Researcher: The target is the flagellar transcriptional regulator FlhD from Ralstonia pickettii: MEATSLLSEIRSLNIAYLRLARRLLATDQALATTALGISQSMGEALLTLDEEACVRMAQTNLFLCRIHFDDRVLAALLAGPRLELLESPASAGKAAPAIA

The starting antibody Fv, numbered sequentially along each chain, is: VH: EVQLLESGGGLVQPGGSLRLSCAASGFTFEYYSMSWVRQAPGKGLEWVSSIYSYDDYTYYADSVKGRFTISRDNSKNTLYLQMNSLRAEDTAVYYCARKDLDGGDGYSYMGVWGQGTTVTVSS VL: QAVLTQPASLSASPGASASLTCTLRSGYSVRNAHIYWYQQKPGSPPQYLLRYFSDSKKQQGSGVPSRFSGSKDASANAGILLISGLQSEDEADYYCMIQRADDKVFGGGTKLTVL

Predicted structure:
Amino acid sequence: MEATSLLSEIRSLNIAYLRLARRLLATDQALATTALGISQSMGEALLTLDEEACVRMAQTNLFLCRIHFDDRVLAALLAGPRLELLESPASAGKAAPAIA
Amino acid sequence: EVQLLESGGGLVQPGGSLRLSCAASGFTFEYYSMSWVRQAPGKGLEWVSSIYSYDDYTYYADSVKGRFTISRDNSKNTLYLQMNSLRAEDTAVYYCARKDLDGGDGYSYMGVWGQGTTVTVSS
Amino acid sequence: QAVLTQPASLSASPGASASLTCTLRSGYSVRNAHIYWYQQKPGSPPQYLLRYFSDSKKQQGSGVPSRFSGSKDASANAGILLISGLQSEDEADYYCMIQRADDKVFGGGTKLTVL
């Protein structure tokens, strides 16, 4: 697997993220800005940019989207099924990874 | 010389289908996003659909979603609009347009237009 | 209510100036919009004129005379196309356009008559 292939996948993900983000903003801007974790003014900027400009933004080698939770919250969510199992024997081994 | 030439218009009954073509010449077709824009007789412009060059992703106006399909064949330098379930309100001149970018700003505009092809939906 | 409203017609004399307005519906702010302008002469397809967001973020179409310019009237929530030094060939229909998330919306158009 070439590094060029991974960069292409990152860029494709960034494009898909921006398309979804813009669609959410166009449907319900207040809900979308909360869900995306951005300011109302940033949401308006994303709505008014041409998709061509958004595609050029997506050509970065960095993820535009981030895991929403910090490490402490993410670690707690990953551990949650085991905490439930330790507290309740009735739920042993079930679909605890519904974290995502 | 950069040119776009639409064809495939005509008279069709409500519920019928037509496929419009837009032949491109004078530029590297596959590098450009393309759009369809229509104009009903005596009325203003209405954007119909766009297809983007970077991945052929498509967008449609709400008035045509589910009925119209934009596509392209880069080997033939041709843009298509498949129109199904036609209605009287689809009667218009249909223009194809090439999207151009304004330098480094990344904002596109419809910079090259064809002369249009007329679609009439009538009993 | 239409997203963009333009007056149906406007008349002006040769050599004068014309201001063509494009008013955004309540719920839209012209301050956040890039306003695109297109010209269409009878029997011809439209042609791109210019885009205006601000004096520092604007673009003139290729070959479009500098007597065509864009601006905004924030108090009216409107984009403005200014045509100075009107010439007879400026007689045409003029359309404004905005986009939001690739949804492109045209105004109804203004027929400019140069008497």

Modeller: Everything said here about structures and binding outcomes is computed rather than measured.

Researcher: What happens with heavy Gly103 to Asp and light Asn32 to His?

Modeller: The candidate ties in silico with the starting design, which remains our template, the best design so far. Light His32 still rests against target Glu44 but trades the hydrogen bond there for one from its backbone to target Thr48. Heavy 103 makes no lasting contact either way.

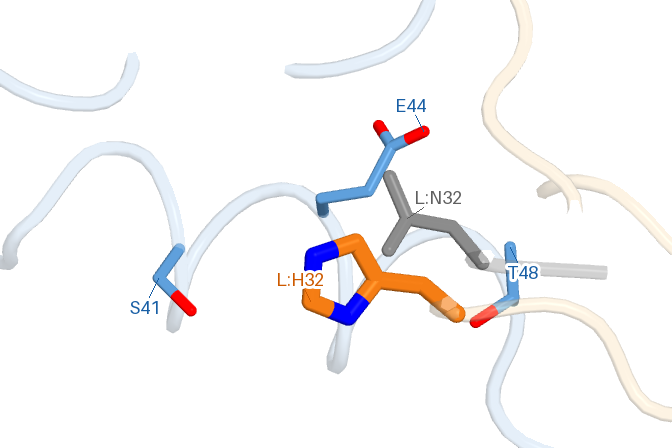
Light Asn32 to His, with the old side chain gray, the new one orange, and target Ser41, Glu44 and Thr48 blue. Each close-up shows one of several predicted models, with close polar atoms joined by dashes; the text follows the consensus of the predictions, so the two can differ.

Researcher: And light Arg100 to Tyr?

Modeller: No real change is expected. The salt bridge to target Glu44 goes, while tyrosine keeps the packing against target Leu47, which suggests the charge is dispensable here.

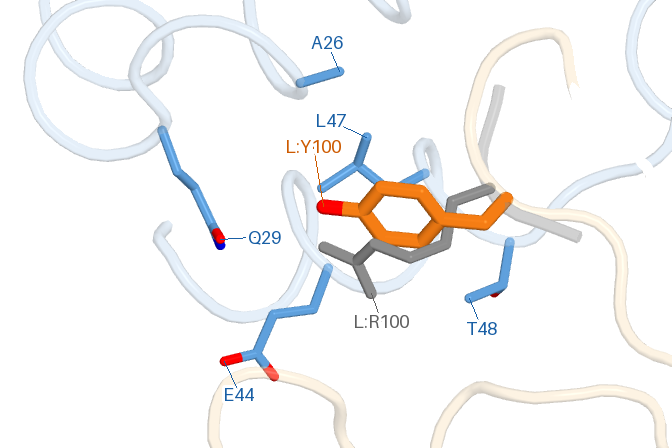
Light Arg100 to Tyr, near target Glu44 and Leu47.

Researcher: How about heavy Tyr54 to Met with light Asn32 to Arg?

Modeller: That underperforms in silico. Heavy Tyr54 lies against target Ile15, Arg19, Glu51 and Val55, hydrogen bonding to the charged pair, whereas methionine reaches only Val55. Light Arg32 loses the hydrogen bond to target Glu44 but gains others to Ser41 and Thr48. Losing the broad ring is a plausible cause, though the edits are not separated.

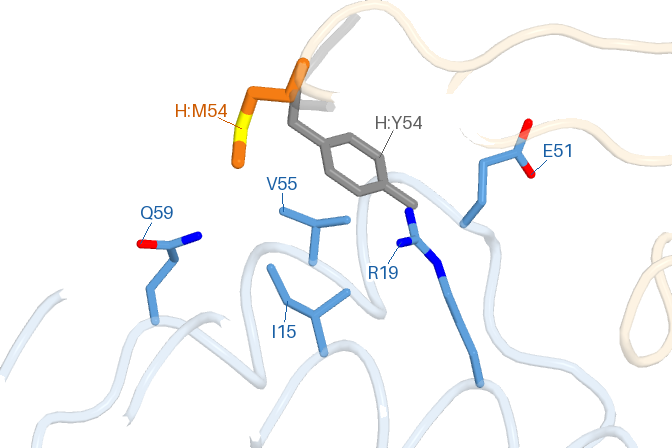
Heavy Tyr54 to Met, with target Ile15, Arg19, Glu51 and Val55.

Researcher: What does heavy Asp55 to Asn do?

Modeller: It is expected to hurt badly. Aspartate forms a salt bridge with target Arg19, and with asparagine no reliable binding arrangement is predicted. The two side chains are nearly the same size, so the negative charge is probably what matters.

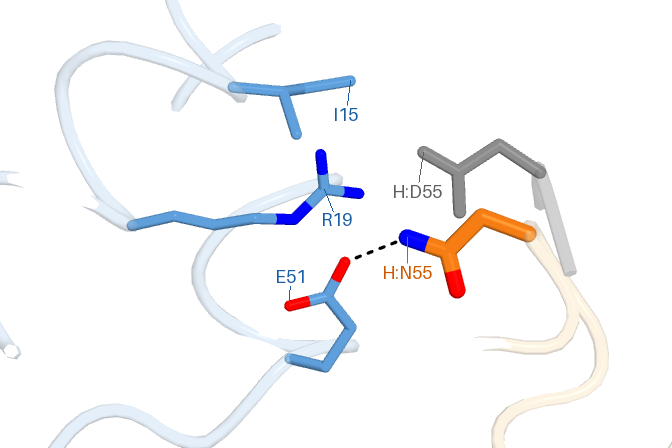
Heavy Asp55 to Asn, with target Ile15, Arg19 and Glu51.

Researcher: Take heavy Tyr107 to Leu with light Asn32 to His, Arg100 to Ile and Asp102 to His.

Modeller: This candidate probably underperforms in silico. Light His102 removes a negative charge near target Glu51 and hydrogen bonds to target Arg22, which looks favorable. However, light Ile100 loses the bridge to target Glu44 and only grazes Leu47. The other two positions keep their contacts, and no single edit can be blamed.

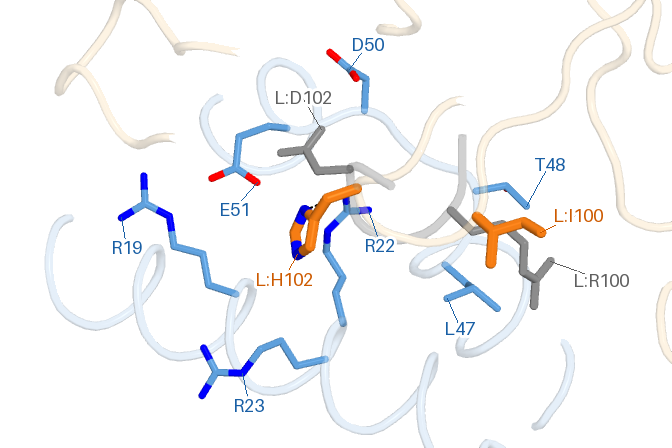
Light Asp102 to His and Arg100 to Ile, with target Arg22, Leu47 and Glu51.

Researcher: What about light Asn32 to Tyr alone?

Modeller: It is predicted to be neutral. The hydrogen bond to target Glu44 gives way to packing and a backbone hydrogen bond at target Thr48, apparently an even exchange.

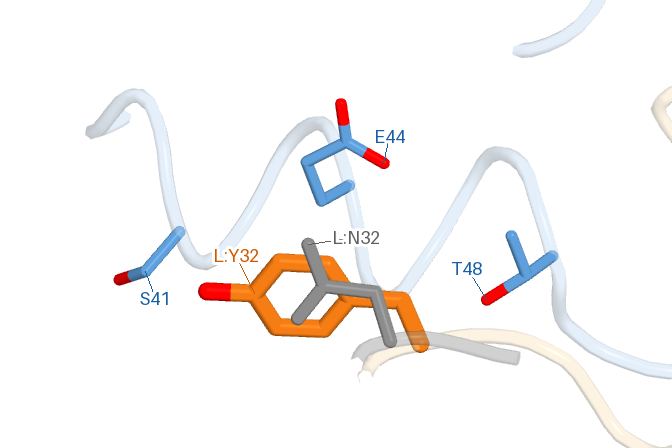
Light Asn32 to Tyr, beside target Ser41, Glu44 and Thr48.

Researcher: And heavy Tyr57 to Glu and Gly103 to Asp, with light Gln99 to Tyr and Arg100 to Ile?

Modeller: The candidate matches the template in silico. Heavy Glu57 still leans on target Arg19, light Ile100 keeps target Leu47 without the Glu44 bridge, and light Tyr99 packs against target Asp50 instead of hydrogen bonding. Heavy Asp103 finds no partner. Preserved packing may be enough at these sites.

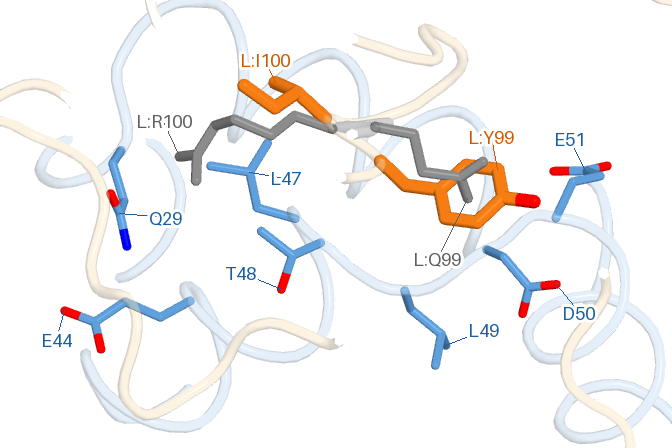
Light Gln99 to Tyr and Arg100 to Ile, with target Glu44, Leu47 and Asp50.

Researcher: How does heavy Tyr59 to Ser fare with light Asn32 to Lys?

Modeller: The pair is expected neither to help nor to hurt. Heavy Ser59 gives up the packing and hydrogen bond at target Glu51, and light Lys32 keeps only packing at target Glu44. Heavy Tyr57 now meets Glu51, perhaps compensating.

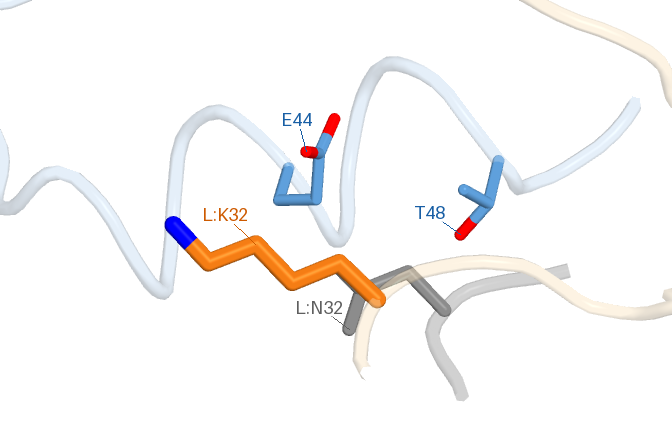
Light Asn32 to Lys, near target Glu44 and Thr48.

Researcher: What about light Gln99 to Asn with light Arg100 to Tyr?

Modeller: This slightly outperforms the template in silico, and both edits carry forward. The shorter light Asn99 packs against target Asp50 rather than hydrogen bonding, and light Tyr100 keeps target Leu47 but not Glu44. Heavy Ser108 gains a hydrogen bond to target Glu52, while heavy Tyr54 loses those to target Arg19 and Glu51. Since Tyr100 alone is neutral, the gain presumably comes from Asn99 or the pairing.

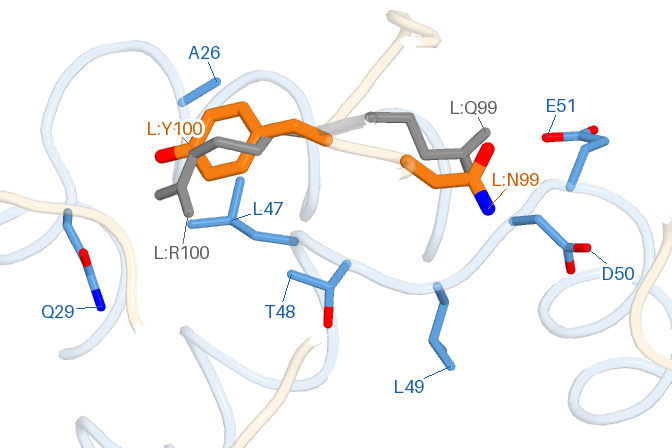
Light Gln99 to Asn and Arg100 to Tyr, with target Leu47, Leu49 and Asp50.

Researcher: On that template, what does heavy Ser108 to Arg do?

Modeller: It underperforms by a wide margin in silico, with no dependable placement on the target. Serine hydrogen bonds to target Asp50 and Glu52. A positive charge might seem ideal beside two acids, but arginine's bulk probably suits the site less than a small hydroxyl does.

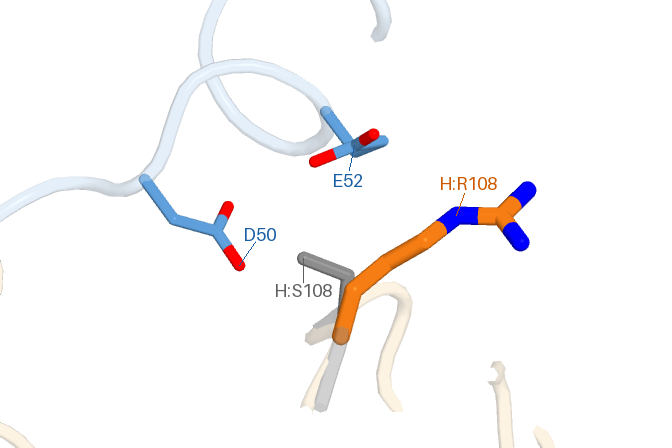
Heavy Ser108 to Arg, with target Asp50 and Glu52.

Researcher: And heavy Tyr54 to Ile?

Modeller: That is expected to hurt. Tyrosine covers target Ile15 and Val55, while isoleucine merely brushes Val55. As with methionine, being hydrophobic seems insufficient without the ring's reach across both residues.

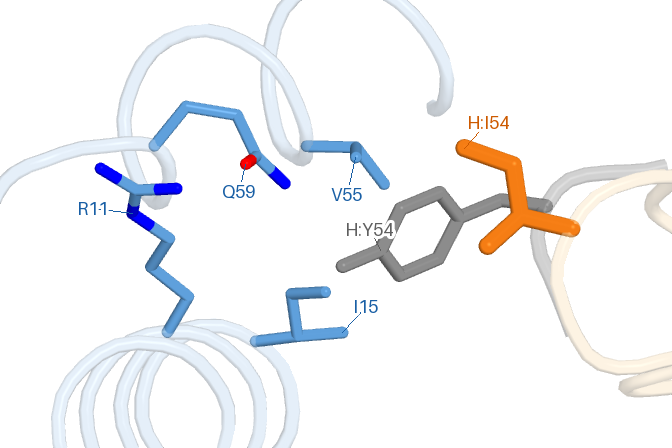
Heavy Tyr54 to Ile, with target Ile15, Val55 and Gln59.

Researcher: What about heavy Tyr59 to Arg?

Modeller: In silico, it underperforms. Tyrosine's hydrogen bonds to target Arg22 and Glu51 disappear, and arginine lands near target Arg23. Serine is tolerated here in an earlier pair, so charge repulsion is a likelier cause than the lost contacts alone.

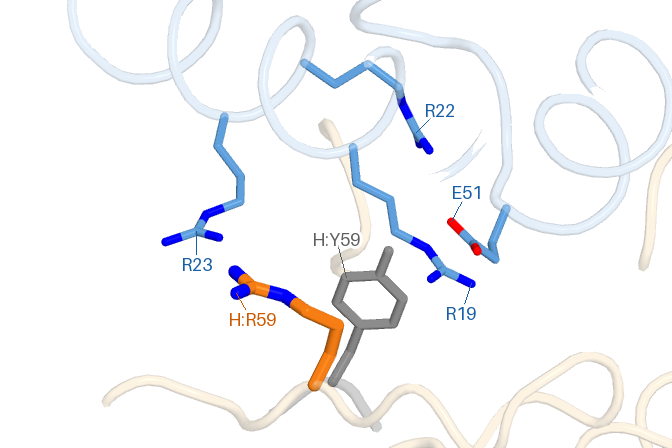
Heavy Tyr59 to Arg, among target Arg19, Arg22, Arg23 and Glu51.

Researcher: Consider heavy Lys99 to Ser, Leu101 to Val and Gly103 to Glu, with light Lys57 to Ile.

Modeller: Predicted binding stays about level. Heavy Glu103 gains a salt bridge to target Arg56, with no evident net benefit. Heavy Val101 still packs against target Glu52, heavy 99 skims it as before, and light 57 stays out of contact.

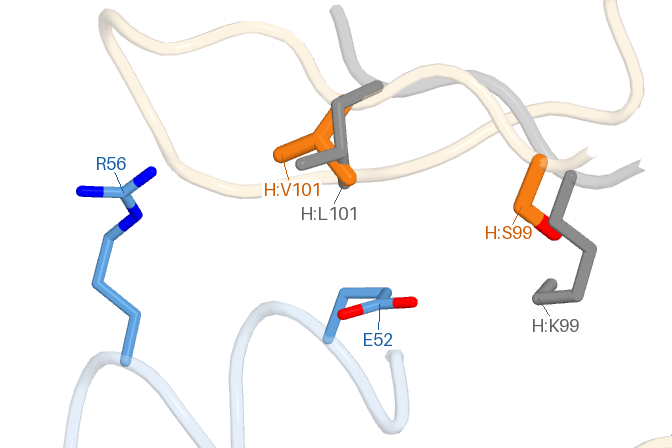
Heavy Leu101 to Val and Lys99 to Ser, with target Glu52 and Arg56.

Researcher: And heavy Leu101 to Asp and Asp105 to Trp, with light Ser29 to Arg and Asn99 to Leu?

Modeller: Together they are expected to hurt. Light Arg29 gains a salt bridge to target Glu44, light Leu99 adds packing at target Leu49, and heavy Trp105 keeps the backbone bond to target Arg56. But heavy Asp101 largely loses leucine's contact with target Glu52. Placing acid beside acid may outweigh the gains, though that edit is not isolated.

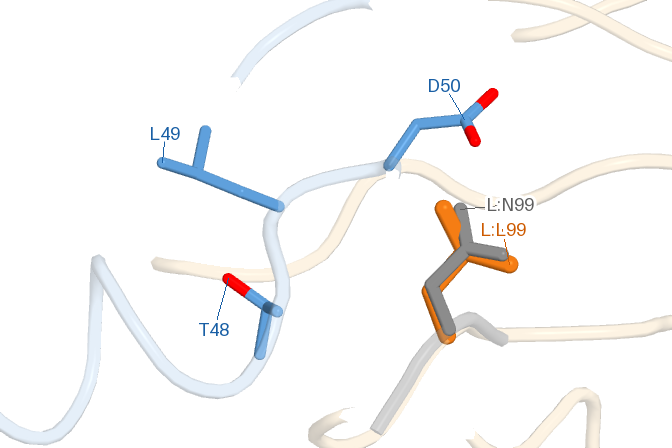
Light Asn99 to Leu, beside target Thr48, Leu49 and Asp50.

Researcher: How about heavy Lys99 to Ser and Gly104 to Tyr, with light Asn32 to His and Phe53 to Gln?

Modeller: This candidate outperforms the template in silico and replaces it, with all four edits kept. Light His32 hydrogen bonds to target Ser41 instead of Glu44, retaining the packing at Glu44 and Ala45 and the backbone bond to Thr48. Heavy Ser99 still hardly reaches target Glu52, and heavy 104 and light 53 have no stable contact before or after. These small shifts do not clearly explain the gain.

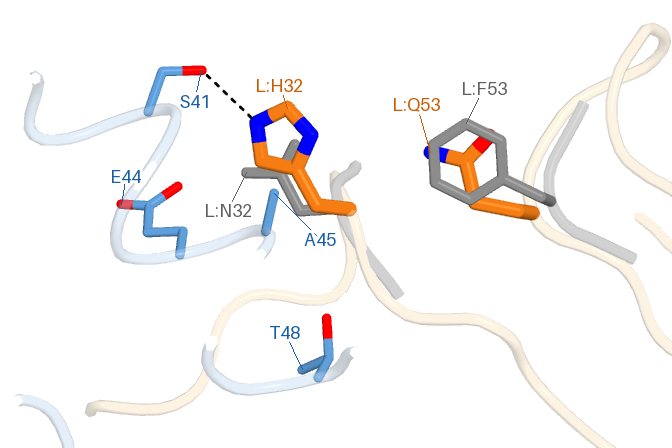
Light Asn32 to His and Phe53 to Gln, with target Ser41, Glu44, Ala45 and Thr48.

Researcher: What does heavy Gly103 to Asp do by itself?

Modeller: It is expected to help slightly, and joins the template. Neither residue holds a target contact, although heavy Tyr107 picks up packing against target Leu49. Replacing flexible glycine might steady the loop, but the contacts do not establish that, and earlier combinations containing this edit are neutral.

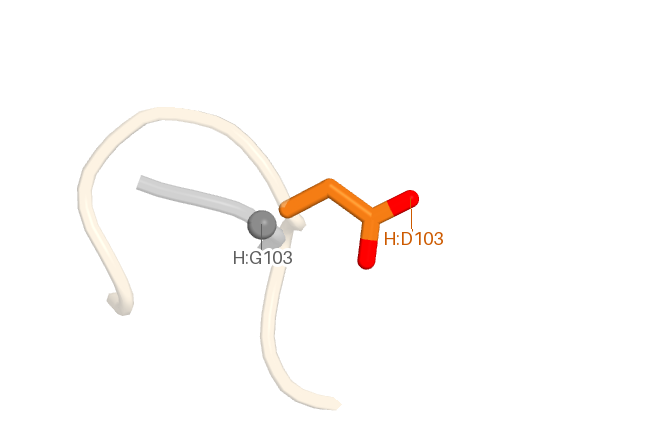
Heavy Gly103 to Asp, with no target residue near enough to draw.

Researcher: And heavy Tyr59 to Arg and Ser108 to His, with light His32 to Leu and Asn99 to His?

Modeller: The candidate underperforms severely in silico. Heavy Arg59 again leaves target Glu51 and sits near Arg23. Heavy His108 keeps the bonds to target Asp50 but swaps the one to Glu52 for Arg56, while heavy Ser33 and Leu101 also lose Glu52. Light Leu32 drops the hydrogen bonds to target Ser41 and Thr48, and light His99 adds packing at target Leu49. Several losses may accumulate.

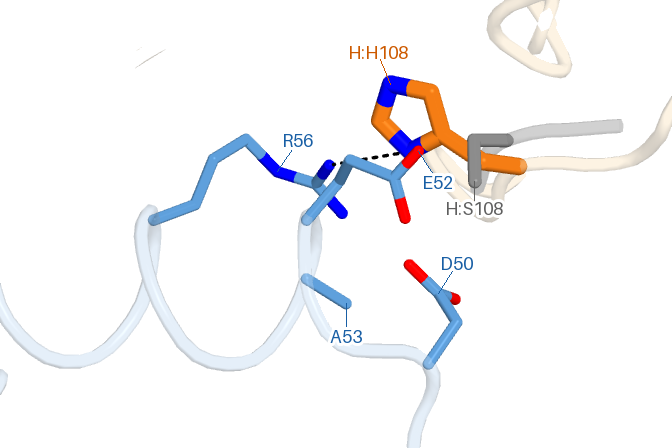
Heavy Ser108 to His, with target Asp50, Glu52 and Arg56.

Researcher: What about heavy Tyr52 to Lys with heavy Ser108 to Arg?

Modeller: These edits are expected to hurt. Heavy Lys52 replaces ring packing at target Glu52 with a salt bridge, but heavy Arg108 loses serine's side-chain hydrogen bonds to target Asp50 and Glu52. Heavy Ser33 and Leu101 again lose Glu52, consistent with bulk at 108 disturbing nearby contacts, though the lysine may contribute.

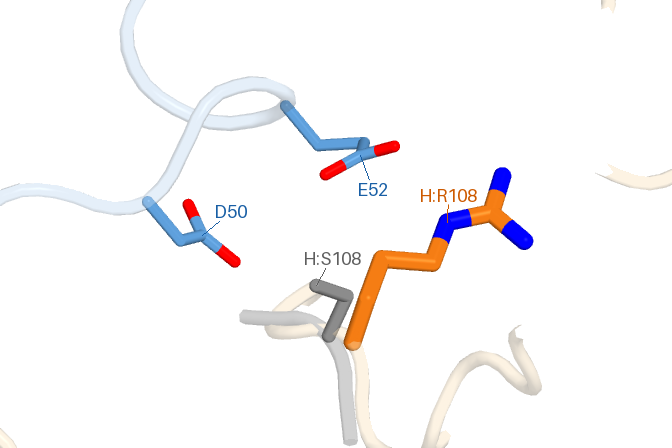
Heavy Ser108 to Arg, beside target Asp50 and Glu52.

Researcher: And heavy Asp103 to Glu and Tyr107 to Phe, with light His32 to Tyr and Ala101 to Gly?

Modeller: It is a draw in silico, so the template stands. Heavy Phe107 keeps target Leu49 and Ala53 and adds Asp50, suggesting the hydroxyl is unnecessary. Light Gly101 preserves the bonds to target Arg22 and Leu47, which use its backbone. Light Tyr32 loses its hydrogen bonds but packs against target Ser41, Glu44 and Ala45, and heavy 103 remains unengaged.

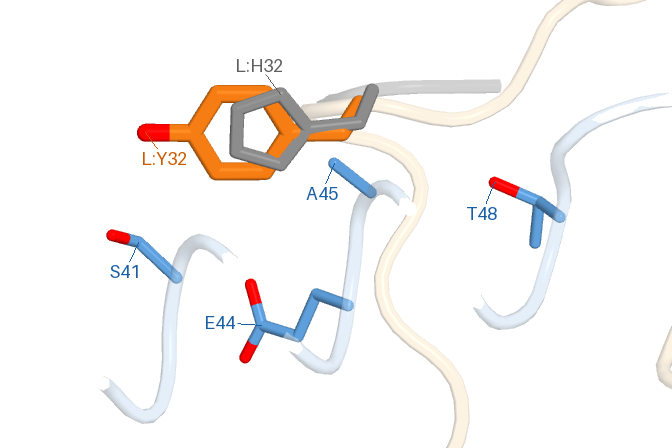
Light His32 to Tyr, with target Ser41, Glu44, Ala45 and Thr48.

Researcher: Which design is best overall?

Modeller: It is the current template, carrying heavy Lys99 to Ser, Gly103 to Asp and Gly104 to Tyr, and light Asn32 to His, Phe53 to Gln, Gln99 to Asn and Arg100 to Tyr. It far outperforms the start in silico, with moderate confidence in its predicted interface.

Its sequence is: VH: EVQLLESGGGLVQPGGSLRLSCAASGFTFEYYSMSWVRQAPGKGLEWVSSIYSYDDYTYYADSVKGRFTISRDNSKNTLYLQMNSLRAEDTAVYYCARSDLDDYDGYSYMGVWGQGTTVTVSS VL: QAVLTQPASLSASPGASASLTCTLRSGYSVRHAHIYWYQQKPGSPPQYLLRYQSDSKKQQGSGVPSRFSGSKDASANAGILLISGLQSEDEADYYCMINYADDKVFGGGTKLTVL

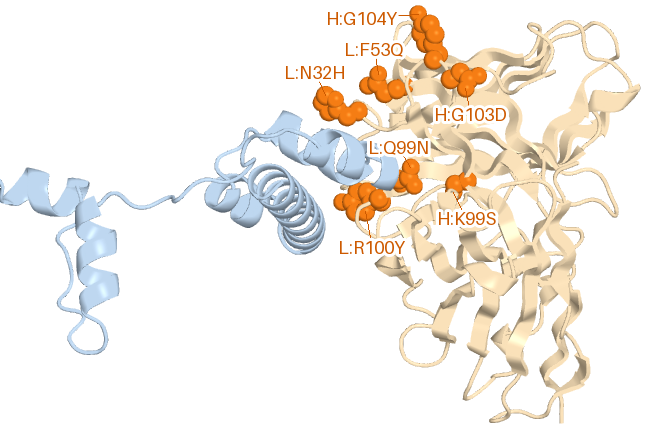
The whole final complex, with the target pale blue, the binder pale orange and side chains that differ from the start as orange spheres.

Researcher: So what does this target want from a binder?

Modeller: The predictions favor an acid at heavy 55 facing target Arg19, a broad aromatic at heavy 54 spanning target Ile15 and Val55, and a small hydroxyl at heavy 108 bonding to target Asp50 and Glu52. Around target Glu51 and Glu52, they favor keeping heavy Ser33, Tyr52 and Tyr59, with leucine or valine at heavy 101. An aromatic at heavy 107 suits target Leu49 and Ala53.

On the light chain, the favored combination is His32 along the target helix from Ser41 to Thr48, Asn99 against target Asp50, and Tyr100 and the backbone of 101 at target Leu47, though these positions tolerate alternatives. Residues without steady contacts, such as heavy Asp103, can also matter.

The predictions argue against neutralizing heavy 55, removing the ring at heavy 54, enlarging heavy 108, placing a positive charge at heavy 59 and, less certainly, putting an acid at heavy 101. Although much of this site is acidic, they favor preserving close packing and hydrogen bonds over adding salt bridges at their expense.